# Changing a nanobody against a Silvimonas DUF2185 protein

The starting design is a nanobody that rests on its target, a DUF2185 domain-containing protein from Silvimonas, mainly through its framework and CDR3 loop. All structures and binding effects described here are computed, not measured.

Target: MASSENQNNEQLDAKYSAHCIVSNRVLKDGARVGFLYREAADRDDDSGWCITAGDESQDYMDDVTNVSYVTLSAVLKCDSTIMNLLDSEVGAEYVRVGSSALFVRA

Starting design: QVKLQQSGGGLVQPGGSLRLSCAASESILDDHIVGWYRQAPGNQRELVATILPSGKAAYADSVKGRFTISRDNAKNTVYLQMNNLEPGDTAVYYCNLFNRRHLLFLSLYWGQGTQVTVSS

Predicted starting complex, target first:
Amino acid sequence: MASSENQNNEQLDAKYSAHCIVSNRVLKDGARVGFLYREAADRDDDSGWCITAGDESQDYMDDVTNVSYVTLSAVLKCDSTIMNLLDSEVGAEYVRVGSSALFVRA
Amino acid sequence: QVKLQQSGGGLVQPGGSLRLSCAASESILDDHIVGWYRQAPGNQRELVATILPSGKAAYADSVKGRFTISRDNAKNTVYLQMNNLEPGDTAVYYCNLFNRRHLLFLSLYWGQGTQVTVSS
């Protein structure tokens, strides 16, 4: 368990080193990803992904201290169910339906 | 500021039906992903039914065939028809309007929540 998890983390770090904007509901509070979308990136280290739990209030999302800029691998360590979505092109939008790994393209 | 006003919840026996309503204060349903979430104590909110901007509906597996989402744009109202209710459907239900705004920010509007309780 721990040994397999350490190898997965090293593979994630190497493969998903680009950065994203993520809600601290996901990164810090343990919520699963509920909505994510990809925009054009201005920087080489930016994937363009913006990732949220989907349960945030408007006031929460309006406060920039509630989001973080981290690697995609850091987000995948919180919620690996989005991994297959991250290869999607700029403009992609996904919403989780239910509590399982089922996302629909919006 | 858009406000979402919910109605229609309550107590019902297993096998019963309820219809939830969510009225928006402005005409914005066409521009948003429209959805119904539910939250039982100790759980994260989960989206159980949604209408995408394309007009297509999607449902969580746990409610397929029993729940139907619809909207009436003339009344700025979204509905959730819940049939054959089960005790596992007990939760606070929230309507939500959501879209991506320019400049990377989200536009999120939540109803106040309505309790649905399914017990014999």

Numbering is sequential along each chain, and residues belong to the binder unless marked as the target's. Framework Q44 holds target R32, L47 meets target V97 and G98, and W110 lies against target D55. CDR3 spans target F35, Y37, Q58 and M61.

## R100->K

Q: Does binding survive R100->K intact?

A: Yes, it is predicted to improve, and the change is kept. In CDR3, arginine forms salt bridges with target E39 and E93. Lysine keeps the second and packs against target F35 as well as Y37, while H102 takes over target E39. The smaller charged group may let the loop settle better.

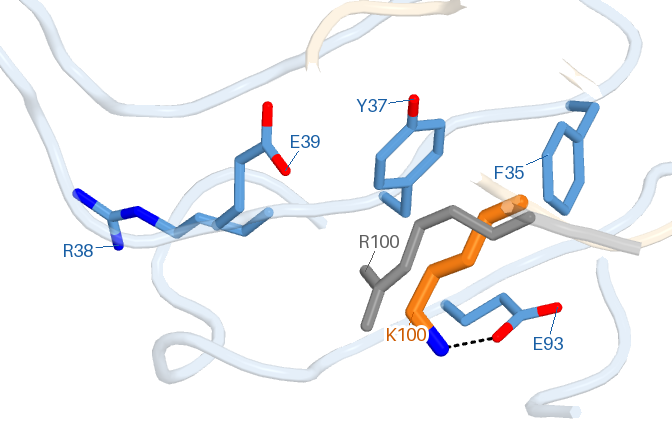
R100->K, with the old side chain gray, the new one orange, and target F35, Y37, E39 and E93 blue. These views use one predicted model apiece and draw its polar contacts as dashes; the text follows the consensus of the predictions, so the two can differ.

## L106->P + L108->N

Q: What does L106->P + L108->N do to the interaction?

A: It loosens the predicted interaction and is dropped. P106 meets target Y37, T52 and M61, and N108 adds hydrogen bonds to the target backbone. However, L103 and L104 leave target I21, so losses elsewhere in CDR3 may outweigh these gains.

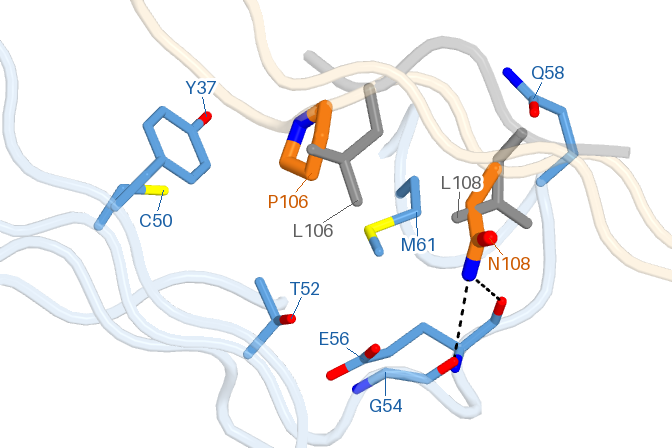
L106->P + L108->N with target Y37, T52, G54, E56 and M61.

## H102->Y + L103->W + L104->D

Q: Does H102->Y + L103->W + L104->D do anything to binding at all?

A: Yes, it weakens predicted binding and is dropped. Positions 102 and 103 lose their hydrogen bonds to target E39. L104 fills a largely hydrophobic patch including target I21, V22, Y37 and M61, whereas aspartate only grazes target Y37, plausibly because burying a charge is costly.

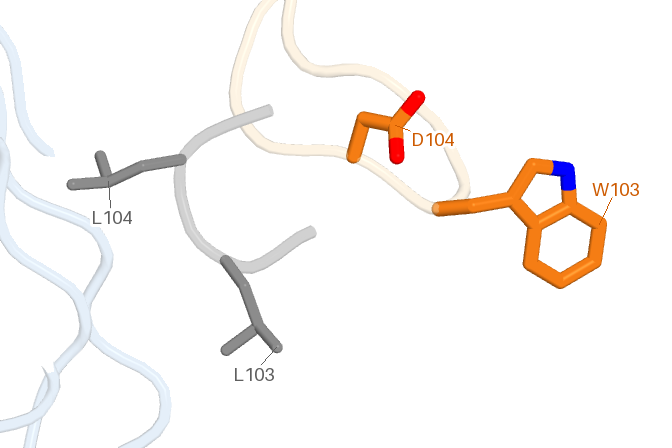
L103->W + L104->D, with the old binder laid onto the new pose.

## F98->R + F105->L

Q: Would the F98->R + F105->L variant outcompete the best design so far?

A: Yes, it is predicted to, and both CDR3 changes carry forward. R98 still lies against target F35 and adds a hydrogen bond to the backbone of target G54, suiting arginine's long stem and polar tip. L105 loses phenylalanine's contact with target V64. Neither change is tested alone.

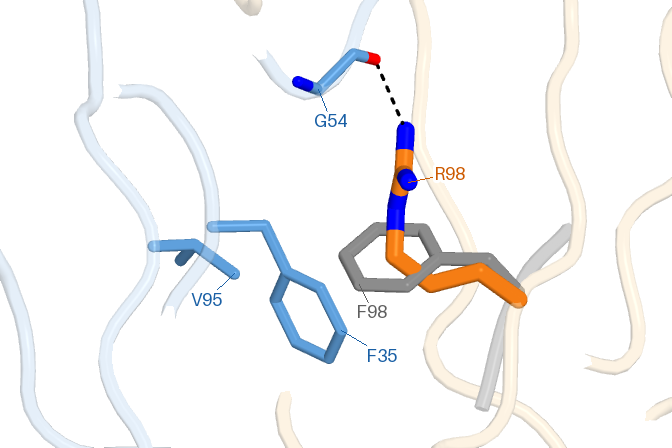
F98->R with target F35, G54 and V95.

## L52->V + L106->P

Q: Might you tell me how L52->V + L106->P affects binding strength?

A: The variant is predicted to be weaker and is dropped. In CDR2, the shorter valine keeps target A106 but loses target V104. Proline gains packing but, lacking a backbone NH, perhaps cannot keep leucine's hydrogen bond to target Q58, which disappears.

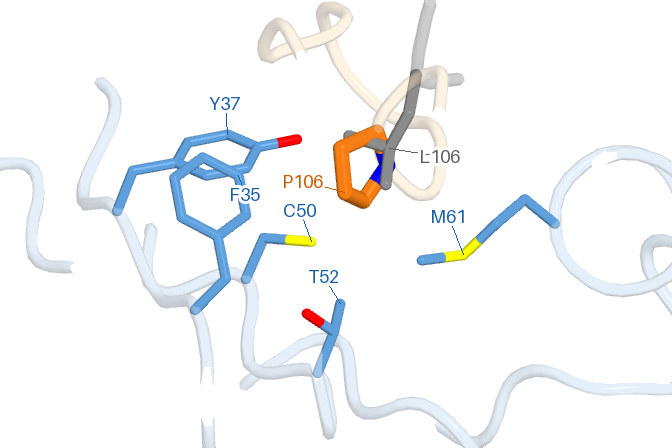
L106->P with target F35, Y37, T52 and M61.

## L108->N

Q: Is binding worse or better with L108->N?

A: Neither; predicted binding is about the same, so leucine stays. Asparagine's amide bonds to the backbone of target G54 and E56, but packing on target I21, G54 and V95 is lost elsewhere, possibly cancelling the benefit.

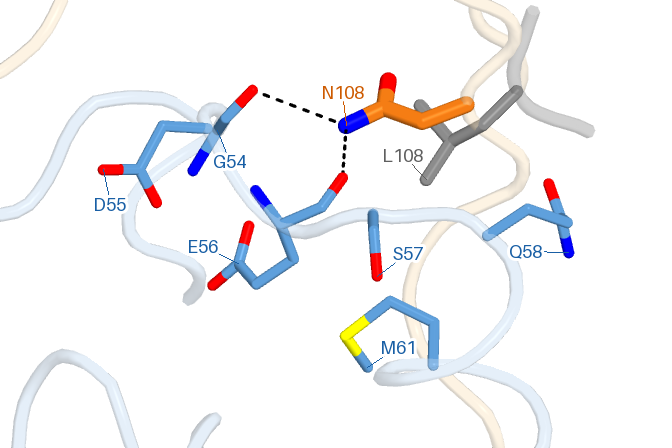
L108->N with target G54, E56 and Q58.

## A58->G + L108->A

Q: Does binding survive A58->G + L108->A intact?

A: No, predicted binding weakens greatly, and the pair is dropped. A58 in CDR2 rests on target V104, and L108 on target Q58. Trimming both may remove two supports, though the variant has no reliable modelled placement to confirm this.

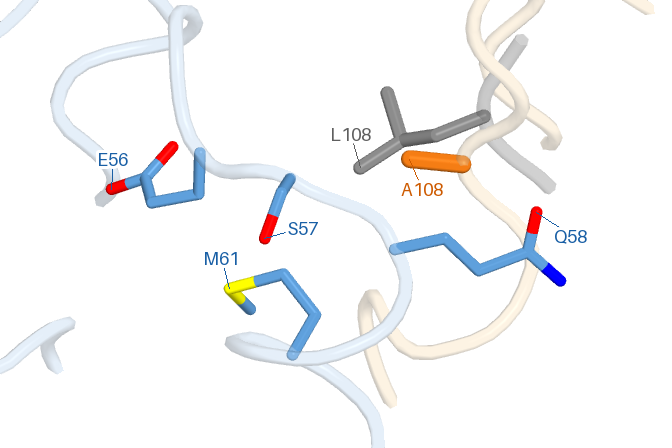
L108->A with target E56, S57, Q58 and M61.

## K100->R

Q: What does K100->R do to the interaction?

A: Nothing notable; the predicted interaction holds, and lysine stays. Arginine bonds to the backbone of target G91, while R101 and H102 lose hydrogen bonds to target Y37 and E39. Lysine's earlier advantage apparently depends on the surrounding loop.

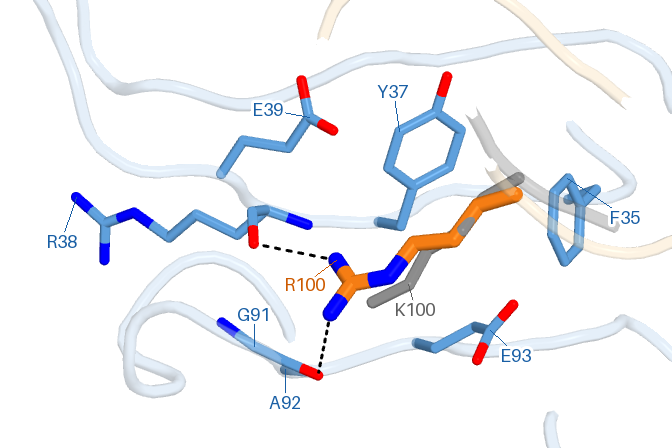
K100->R with target Y37, G91 and E93.

## L52->Y + P53->G + K100->Q

Q: Does L52->Y + P53->G + K100->Q affect binding at all?

A: Yes, it sharply weakens predicted binding and is dropped. L52 and P53 together cover target V104 and A106, and K100 lies beside target E93. Added bulk, a looser CDR2 or lost charge could each matter, but no dependable complex emerges.

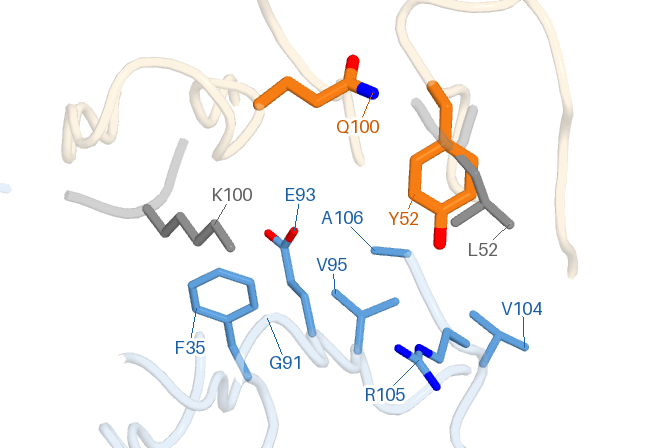
L52->Y + K100->Q laid onto the earlier design's pose, with target F35, E93, V104 and A106.

## L104->I + L106->T

Q: Would the L104->I + L106->T variant outcompete the best design so far?

A: No, it is expected to lose, so both leucines stay. I104 gives up the hydrophobic patch and merely brushes target M61. T106 trades target Y37, Q58 and M61 for target F35. Both new side chains branch near the backbone, which may fit this loop poorly.

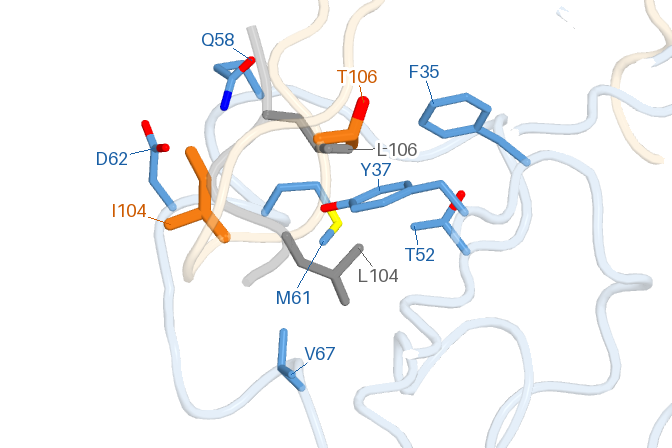
L104->I + L106->T with target F35, Y37, Q58 and M61.

## L106->P + S107->Y + L108->N

Q: Might you tell me how L106->P + S107->Y + L108->N affects binding strength?

A: The variant is predicted to be stronger, and all three changes are kept. P106 extends leucine's packing to target F35 and T52, while N108 adds bonds to the backbone of target G54 and E56. Y107, like serine, only skims target Q58. The proline and asparagine pair lost earlier, so its value seems to depend on R98, L105 or Y107.

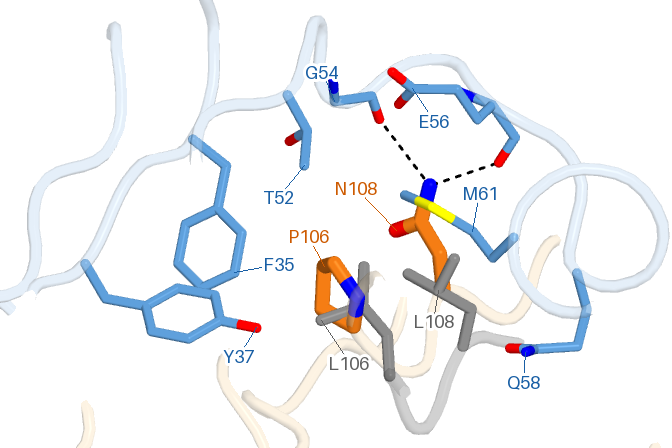
L106->P + L108->N with target F35, Y37, G54, E56 and M61.

## L52->D + K100->H + P106->V

Q: Is binding worse or better with L52->D + K100->H + P106->V?

A: Far worse, by prediction, and the changes are dropped. No trustworthy arrangement is found. Aspartate would bring charge to nonpolar target V104 and A106, while the other changes could disturb packing around target Y37.

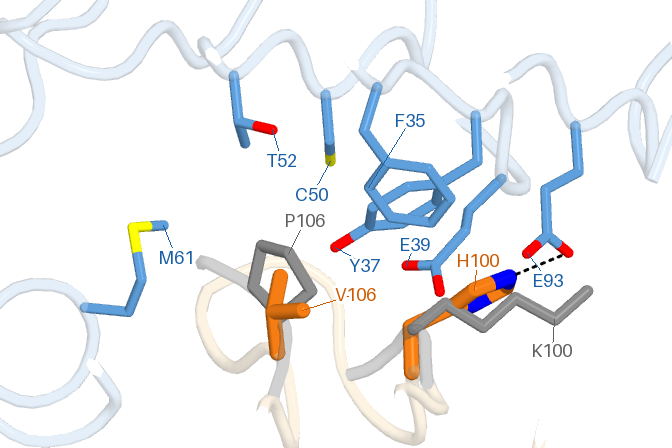
K100->H + P106->V with target F35, Y37, M61 and E93.

## L104->G

Q: Does binding survive L104->G intact?

A: Yes, predicted binding is essentially intact, though leucine stays. In the best design so far, L104's only steady contact is a backbone hydrogen bond to target Y37, which may explain why its side chain is now dispensable. Glycine makes only glancing contacts.

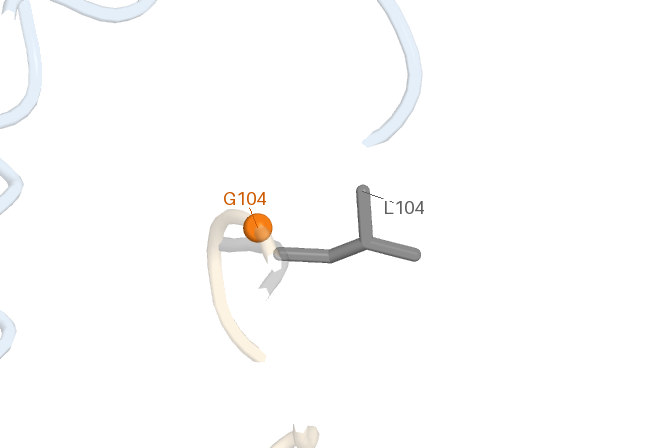
Close-up of L104->G.

## A58->Y + H102->N + L104->V

Q: What does A58->Y + H102->N + L104->V do to the interaction?

A: It loosens the modelled interaction and is dropped. Position 58 still meets target V104, and binder position 104 keeps its backbone bond. N102 loses histidine's hydrogen bond to target E39, a possible cause that this variant does not isolate.

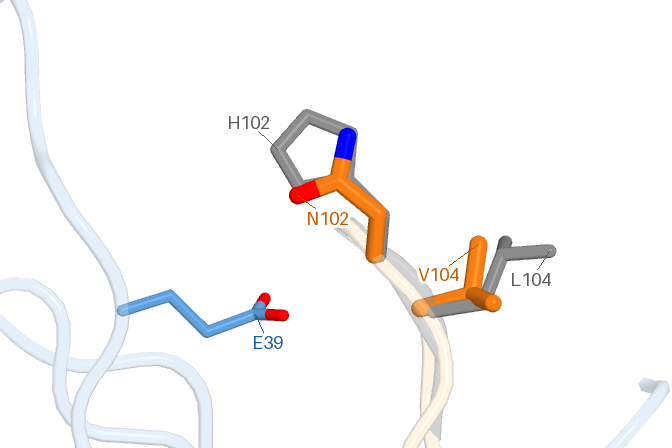
H102->N + L104->V with target E39.

## D31->S

Q: Does D31->S do anything to binding at all?

A: Not really; it is predicted to be neutral, and aspartate stays. Neither residue at this CDR1 position makes lasting contact with the target.

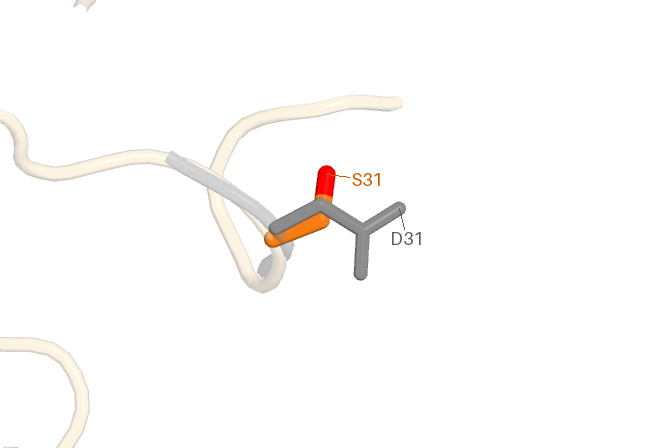
Close-up of D31->S.

## Y107->D

Q: Would the Y107->D variant outcompete the best design so far?

A: Plausibly not; they are predicted to be evenly matched, and tyrosine stays. Aspartate gains a hydrogen bond to target Q58 but approaches the negative target D62, so attraction and repulsion may cancel.

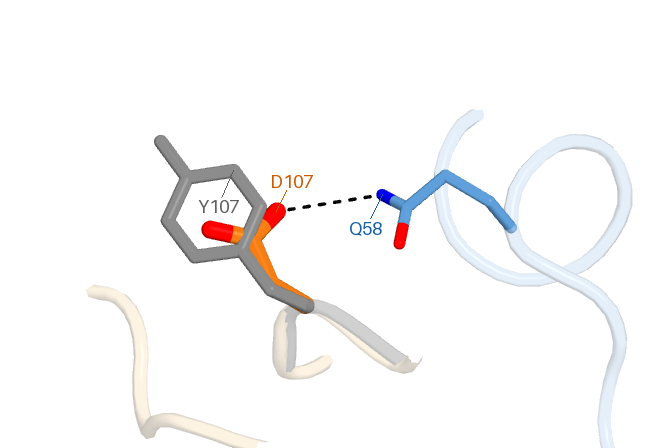
Y107->D with target Q58.

## Y59->G + R98->G + R101->K

Q: Might you tell me how Y59->G + R98->G + R101->K affects binding strength?

A: The variant is predicted to be much weaker and is dropped. Y59 in CDR2 only grazes target V97, but R98 holds target F35 and G54, and R101 pairs with target D62. Replacing these arginines may undo CDR3's hold, though the new complex is too uncertain to tell.

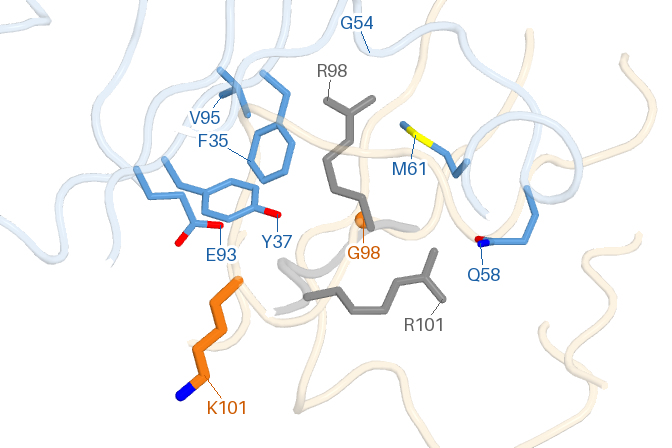
R98->G + R101->K laid onto the earlier design's pose, with target F35, Y37 and G54.

## R98->G + P106->G

Q: Is binding worse or better with R98->G + P106->G?

A: Much worse in the prediction, so the pair is dropped. Both positions lose target F35, the bond from 98 to target G54 vanishes, and G106 scarcely reaches target M61. Two glycines remove packing and probably make the loop floppier.

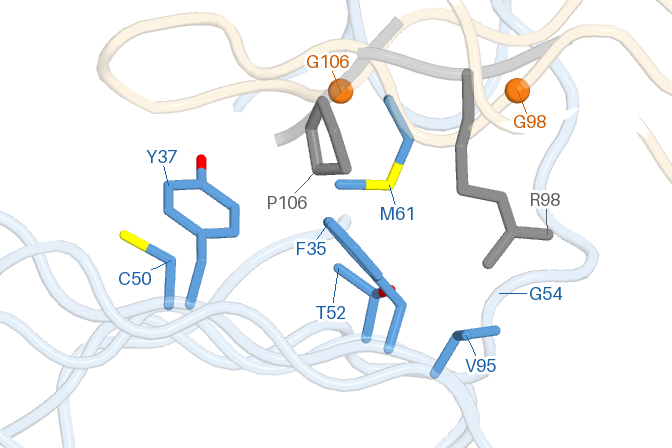
R98->G + P106->G with target F35, Y37, G54 and M61.

## The resulting design

The best design overall carries F98->R + R100->K + F105->L + L106->P + S107->Y + L108->N. It is predicted to bind far better than the start, with a confidently modelled interface.

Final design: QVKLQQSGGGLVQPGGSLRLSCAASESILDDHIVGWYRQAPGNQRELVATILPSGKAAYADSVKGRFTISRDNAKNTVYLQMNNLEPGDTAVYYCNLRNKRHLLLPYNYWGQGTQVTVSS

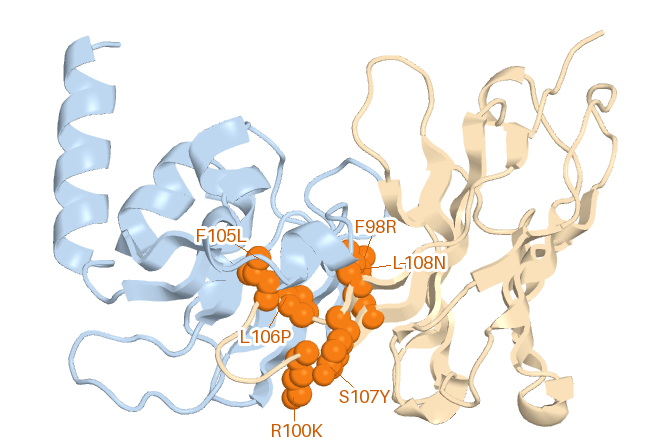
The final complex, with the target pale blue, the binder pale orange and changed side chains as orange spheres.

## What this target wants

The predictions favor a CDR3 that covers target F35, Y37 and M61 and hydrogen-bonds to the nearby target backbone. Arginine at 98, proline at 106 and asparagine at 108 do this in combination. Lysine or arginine suits 100, while R101 and H102 engage acidic target D62 and E39. Nonpolar L52 covers target V104 and A106, and framework Q44, L47 and W110, never varied, also carry the interface.

Positions 31, 107 and, in the final loop, 104 each tolerate the single change tried. The predictions disfavor combinations that put glycine at 98 or 106, bring aspartate to hydrophobic patches, or replace L52 or H102.